Interviewer: The target is the endoribonuclease YoeB: MKLVWHPDARDEYVGWQSGDRKVLKRINTLIRDIQRGDGGGIGKPELIEGDLSGWASRRITDEHRLVYRVTDSRGQIEILSCRHHYGDR

The starting minibinder is: MSEIEKIIVEFYRTAGEVAREAKSEEHKFELQLLLEQFEYVKEKLAGDPEKAQKIGEAILKNMKELLEEVEEENQ

Here is the predicted structure of the unmutated complex.
């Protein structure tokens, strides 16, 4: 499956390159697990409600979430955010 | 050779070593992400060489750490 980065998410990921490497590796591990799609789901996967309905989240740390959407028909994983919590929309 | 050119040369040399030695799909995936990120940063920051150099050094450091992990796994 291919990764599609929202521009803000790409910039957040750039920031993690010079930040805490454990966070960077955690994000990479989460994306790899999403690509496998085979049960379990590390990082406490949750479907998001409200304005971000149709998106899911996984925990990076206490403070940060990976917000993503899988579109099987296009073979895509879209990354909306990899920093902070998703907020009310 | 400028500092940025040195970073580019070392990055692709290190990436080549990872590509030759990585066995796990996780390491191959990390290599792919670092390659894509390095290209993105080169293009996005072409007009800001000081910032491009700083982020490029971080990405290079992360590639070198990936190589160390690959070599440890292969031992």

Designer: All structures and binding changes here are computed predictions, not measurements.

Interviewer: Is the variant with L33T and N62Y a poorer binder than the starting template?

Designer: Yes, it is predicted to be far poorer. In the template, binder Leu33 rests against target Asn28, and binder Asn62 hydrogen-bonds to the backbone and side chain of target Gln17. The variant cannot be placed reliably, so its contacts are unknown, and neither change can be singled out.

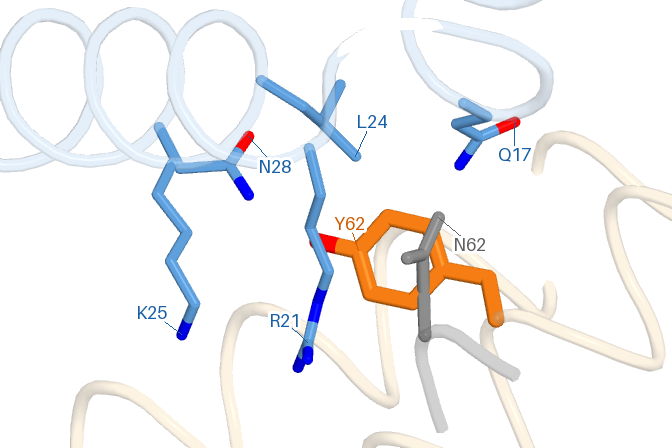
N62Y, with the old side chain gray, the new one orange, and target Gln17, Arg21, Leu24, Lys25 and Asn28 blue. Dashes in these pictures mark polar contacts in a single prediction; the text follows the consensus of the predictions, so the two can differ.

Interviewer: Is Y40Q a gain-of-affinity change?

Designer: No, predicted affinity falls sharply. Binder Tyr40 lies against target Arg10 and Val14 and hydrogen-bonds to Asp11. Glutamine keeps only the Arg10 contact, suggesting that the ring and its hydroxyl are needed to span all three.

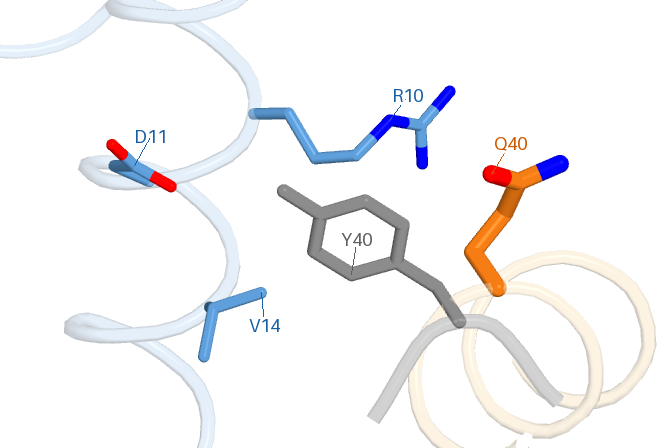
Y40Q beside target Arg10, Asp11 and Val14.

Interviewer: Do F29W and E69I together improve or worsen binding?

Designer: They greatly worsen modelled binding. Tryptophan keeps the phenylalanine's contacts with target Leu3, Ile31, Arg32 and Gln35, and adds Asn28. However, isoleucine gives up binder Glu69's salt bridges to target Arg21 and Lys25, and binder Glu30 also loses its bridge to Lys25. The lost charge pairing may outweigh the extra packing.

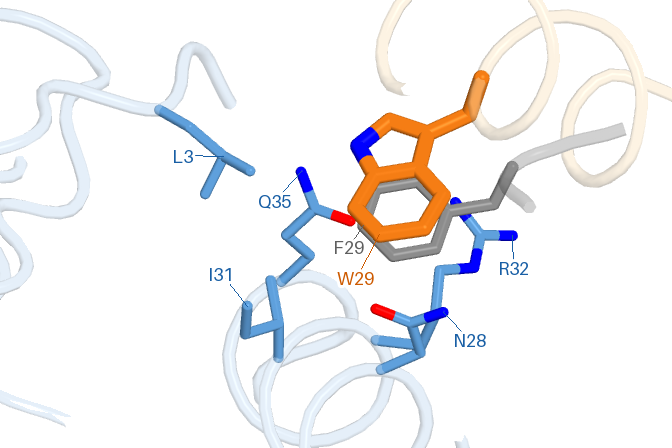
F29W among target Leu3, Asn28, Ile31, Arg32 and Gln35.

Interviewer: What is the expected outcome of E25Y?

Designer: Probably diminished binding. Binder Glu25 only grazes target Arg32, whereas tyrosine settles against it. The added contact may not repay the loss of a negative charge near that arginine.

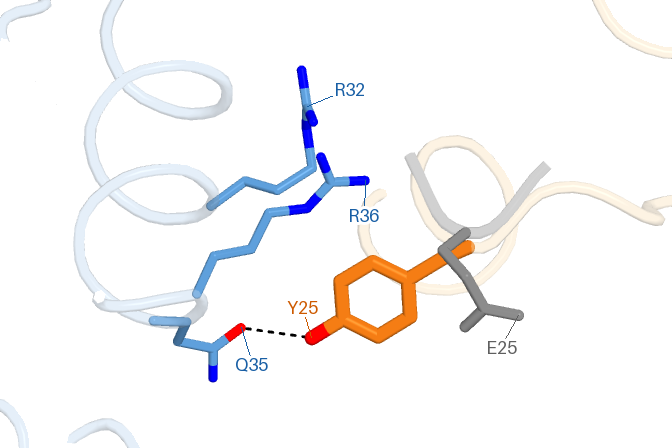
E25Y near target Arg32, Gln35 and Arg36.

Interviewer: Do Q37W and N62L make a poorer binder than the template?

Designer: Yes, a far poorer one in the prediction, with no dependable bound arrangement. Binder Gln37 normally fits against target Tyr13, Val14 and Gln17. Tryptophan may be too bulky there, and leucine at 62 cannot reproduce asparagine's hydrogen bonds to target Gln17.

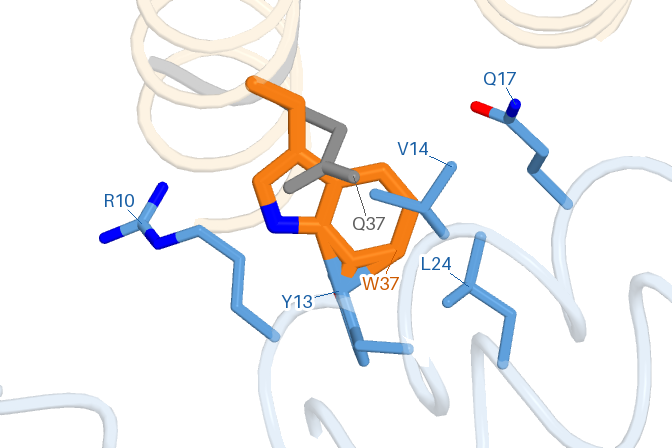
Q37W with target Arg10, Tyr13, Val14, Gln17 and Leu24.

Interviewer: Does E36Q increase affinity?

Designer: No, it reduces computed affinity. Both side chains merely brush target Arg10, so the contacts don't explain it. Longer-range attraction between glutamate and arginine may matter.

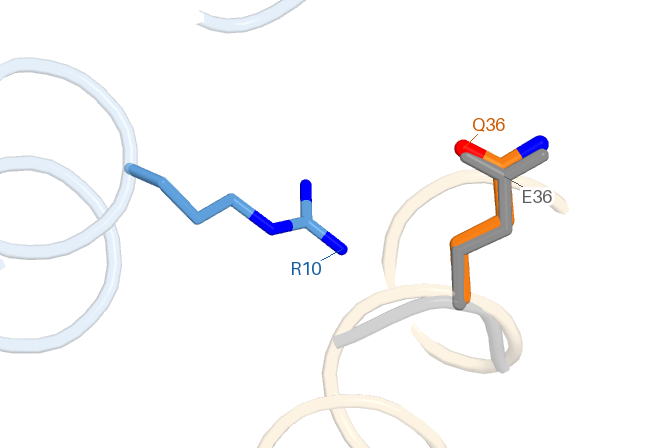
E36Q next to target Arg10.

Interviewer: Do L34N and L66V improve or worsen binding?

Designer: They worsen predicted binding. Before and after, binder position 34 only skims target Gln17, and position 66 does the same with Arg21. The contacts offer no explanation.

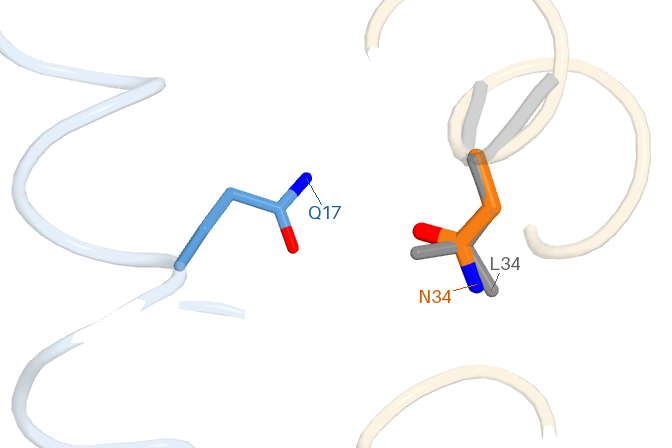
L34N near target Gln17.

Interviewer: What outcome is expected from K44T with L66N?

Designer: Probably improved binding, and this variant becomes the template. Binder Asn66, on helix 3, hydrogen-bonds to target Arg21, which leucine hardly reached, and binder Ala58 gains contact with target Gln17. Threonine at 44 gives up lysine's salt bridge to target Asp11. The new bond may compensate, though the two changes aren't separated.

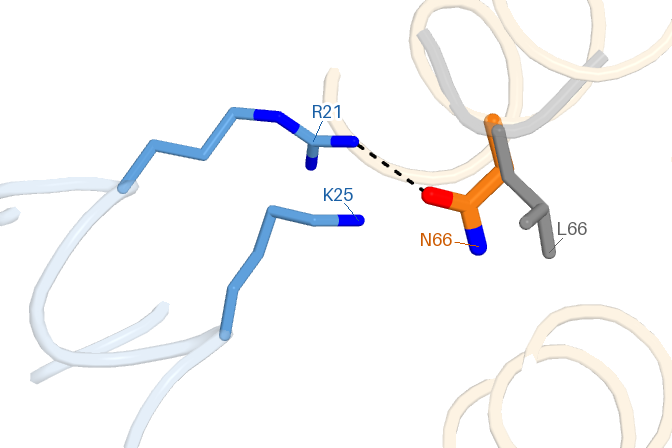
L66N beside target Arg21 and Lys25.

Interviewer: Is the variant with E30R and V41R a poorer binder than this new template?

Designer: Yes, it is predicted to be much poorer, and its placement is uncertain. In the template, binder Glu30 pairs with target Lys25 and touches Asn28, while binder Val41 sits at the edge of target Val14. Arginine at 30 could repel that lysine, and arginine at 41 could crowd the interface.

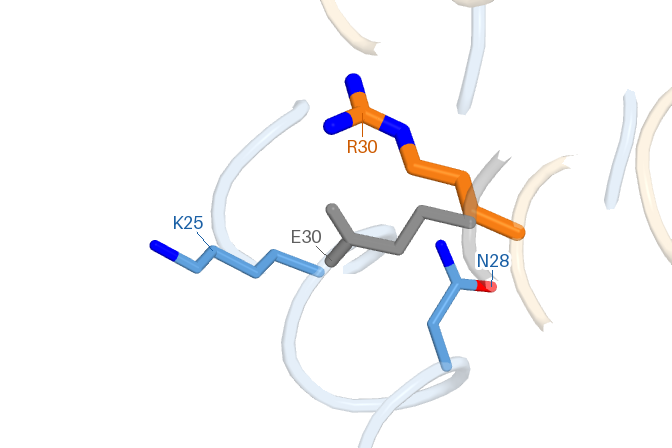
E30R with target Lys25 and Asn28.

Interviewer: Is Q37L a gain-of-affinity change?

Designer: Yes, predicted affinity improves, and the change joins the template. Going into this round, binder Gln37 hydrogen-bonds to target Arg10 and contacts Tyr13 and Val14. Leucine nestles against all three plus Gln17, and binder Glu43 gains a salt bridge to target Arg10, although binder Ala58 and Ile59 lose contacts. A medium-sized hydrophobic side chain seems to suit this largely nonpolar patch.

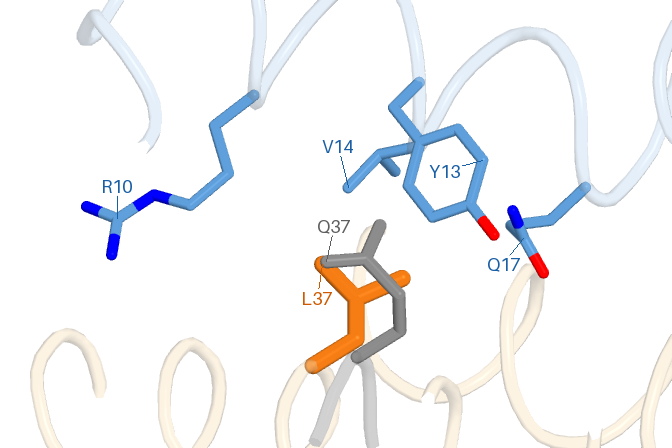
Q37L among target Arg10, Tyr13, Val14 and Gln17.

Interviewer: Does combining E30N with Y40E improve or worsen binding?

Designer: It worsens computed binding severely. Binder Asn30 trades the salt bridge with target Lys25 for a hydrogen bond to Asn28. Binder Glu40 bridges to target Arg10 and touches Trp5, but abandons Val14 and Asp11. Binder Glu43 also loses its bridge to that arginine, so the new pairing may add little.

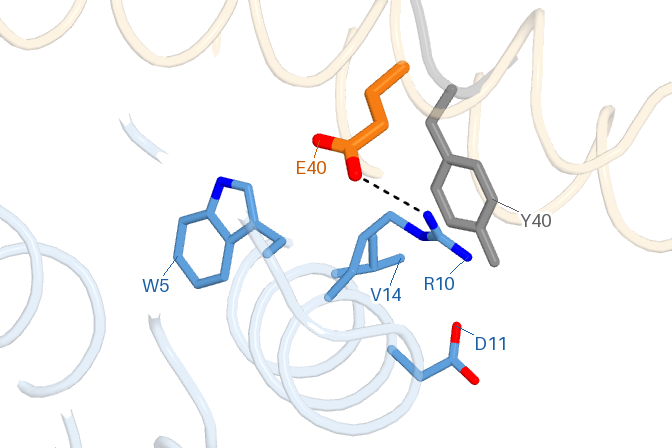
Y40E with target Trp5, Arg10, Asp11 and Val14.

Interviewer: What is the expected outcome of H27N with I59L?

Designer: Probably much weaker binding. Both binder positions stay peripheral, 27 near target Lys25 and 59 near Gln17 and now Val14. Elsewhere, binder Leu33 shifts from target Asn28 to Trp5 and Tyr13, and binder Leu37 loses target Val14 and Gln17. That suggests an indirect effect on how helix 2 is seated.

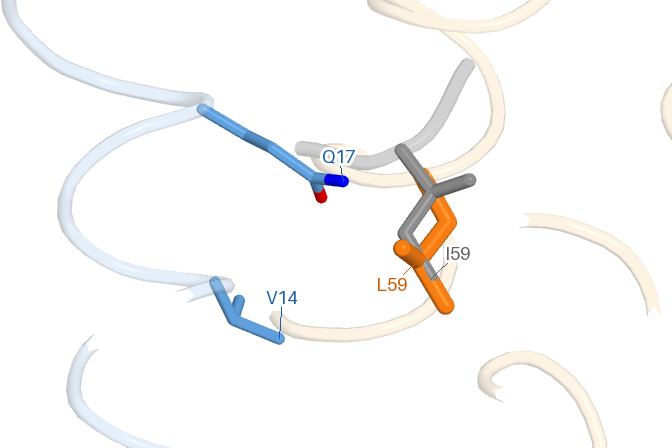
I59L near target Val14 and Gln17.

Interviewer: Do L33Q and I55A make a poorer binder?

Designer: No, they make a better one by prediction, and both enter the template. Binder position 33 moves from target Asn28 to Tyr13, while alanine at 55 largely withdraws from target Val14. Binder Val41 now meets that valine, and binder Phe29 picks up target Leu3 and Asn28, though binder Glu43 loses its salt bridge. Helix 2 may sit more snugly, but neither change can take the credit alone.

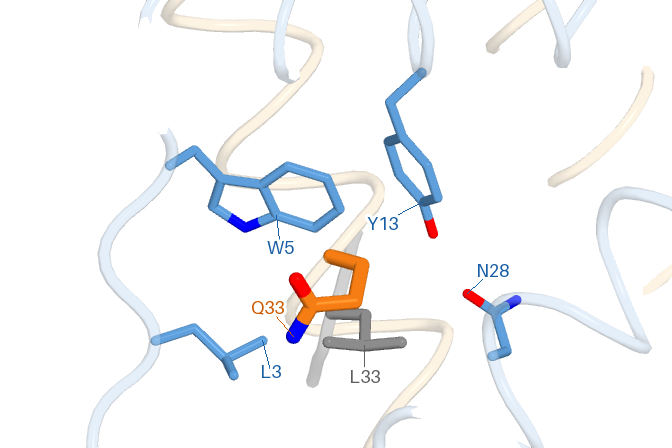
L33Q among target Leu3, Trp5, Tyr13 and Asn28.

Interviewer: Does Y40D raise affinity?

Designer: No, it lowers modelled affinity. Aspartate forms a salt bridge with target Arg10 but loses tyrosine's contacts with Asp11 and Val14, and binder Val41 also slips off that valine. As with glutamine and glutamate, engaging the arginine apparently cannot replace tyrosine's broader coverage.

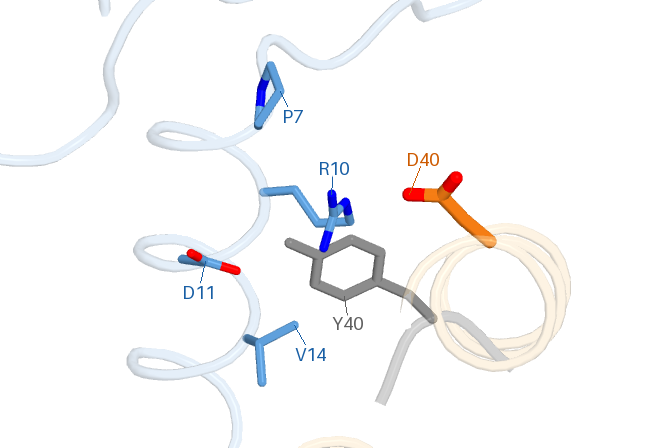
Y40D with target Pro7, Arg10, Asp11 and Val14.

Interviewer: Does F29I improve or worsen binding?

Designer: It worsens predicted binding by a wide margin. Binder Phe29 covers target Leu3, Asn28, Ile31 and Arg32, while isoleucine reaches only Arg32. Binder Glu30 also switches from target Lys25 to Arg21. The shorter, branched side chain probably leaves the patch underfilled.

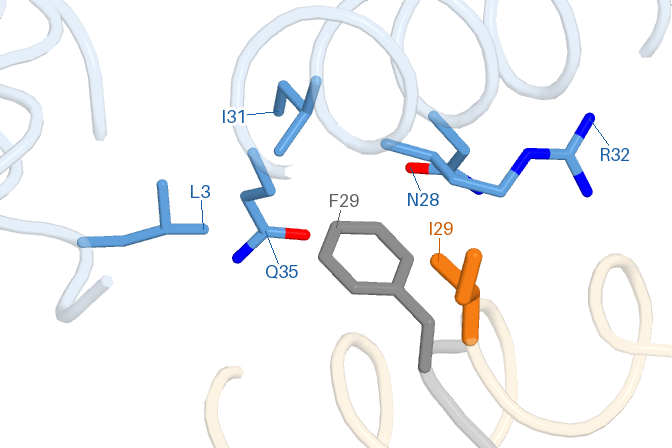
F29I beside target Leu3, Asn28, Ile31, Arg32 and Gln35.

Interviewer: What outcome is expected from E30Y with A58L?

Designer: Probably greatly diminished binding. Binder Tyr30 hydrogen-bonds to target Gln17 and leans on Leu24, but forfeits the salt bridge to Lys25. Binder Leu58 contacts target Gln17 and Ser18 as alanine does, while binder Asn62 loses a hydrogen bond to that glutamine. The lost polar pairings are a plausible cause.

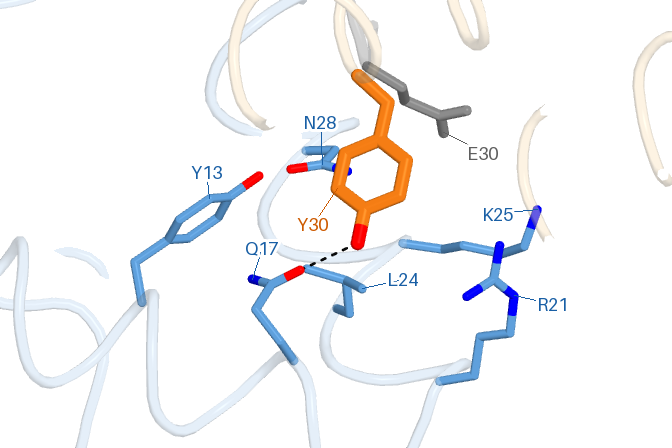
E30Y with target Tyr13, Gln17, Arg21, Leu24, Lys25 and Asn28.

Interviewer: Which design is best overall?

Designer: The template carrying L33Q, Q37L, K44T, I55A and L66N. It is predicted to bind far better than the start, with a confidently modelled interface.

Its sequence is: MSEIEKIIVEFYRTAGEVAREAKSEEHKFELQQLLELFEYVKETLAGDPEKAQKAGEAILKNMKENLEEVEEENQ

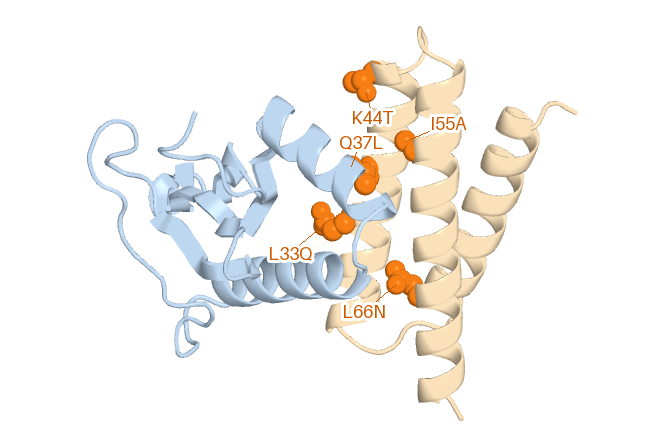
The final complex, with the target pale blue, the binder pale orange, and side chains that differ from the start as orange spheres.

Interviewer: What does this target want from a binder?

Designer: On binder helix 2, the predictions favor well-fitted aromatic and hydrophobic side chains. Phenylalanine at 29 covers the patch around target Leu3 and Ile31, leucine at 37 meets target Tyr13 and Val14, and tyrosine at 40 spans target Arg10, Asp11 and Val14. Single changes support each choice.

Around these, they favor acidic and hydrogen-bonding groups. Binder Glu26, Glu30, Glu65 and Glu69 pair with target Arg21 or Lys25, while binder Asn62 and Asn66 supply hydrogen bonds to target Gln17 and Arg21. Binder Gln33, Thr44 and Ala55 also belong to the favored combination. This evidence is less direct, resting on paired changes or contacts alone.

The predictions argue against shrinking the aromatics at 29 and 40, and against removing glutamates near the target's basic residues, even at peripheral positions 25 and 36. Variants with tryptophan at 29 or 37, arginines at 30 and 41, or a replacement for binder Asn62 also fare badly, though each involves two changes.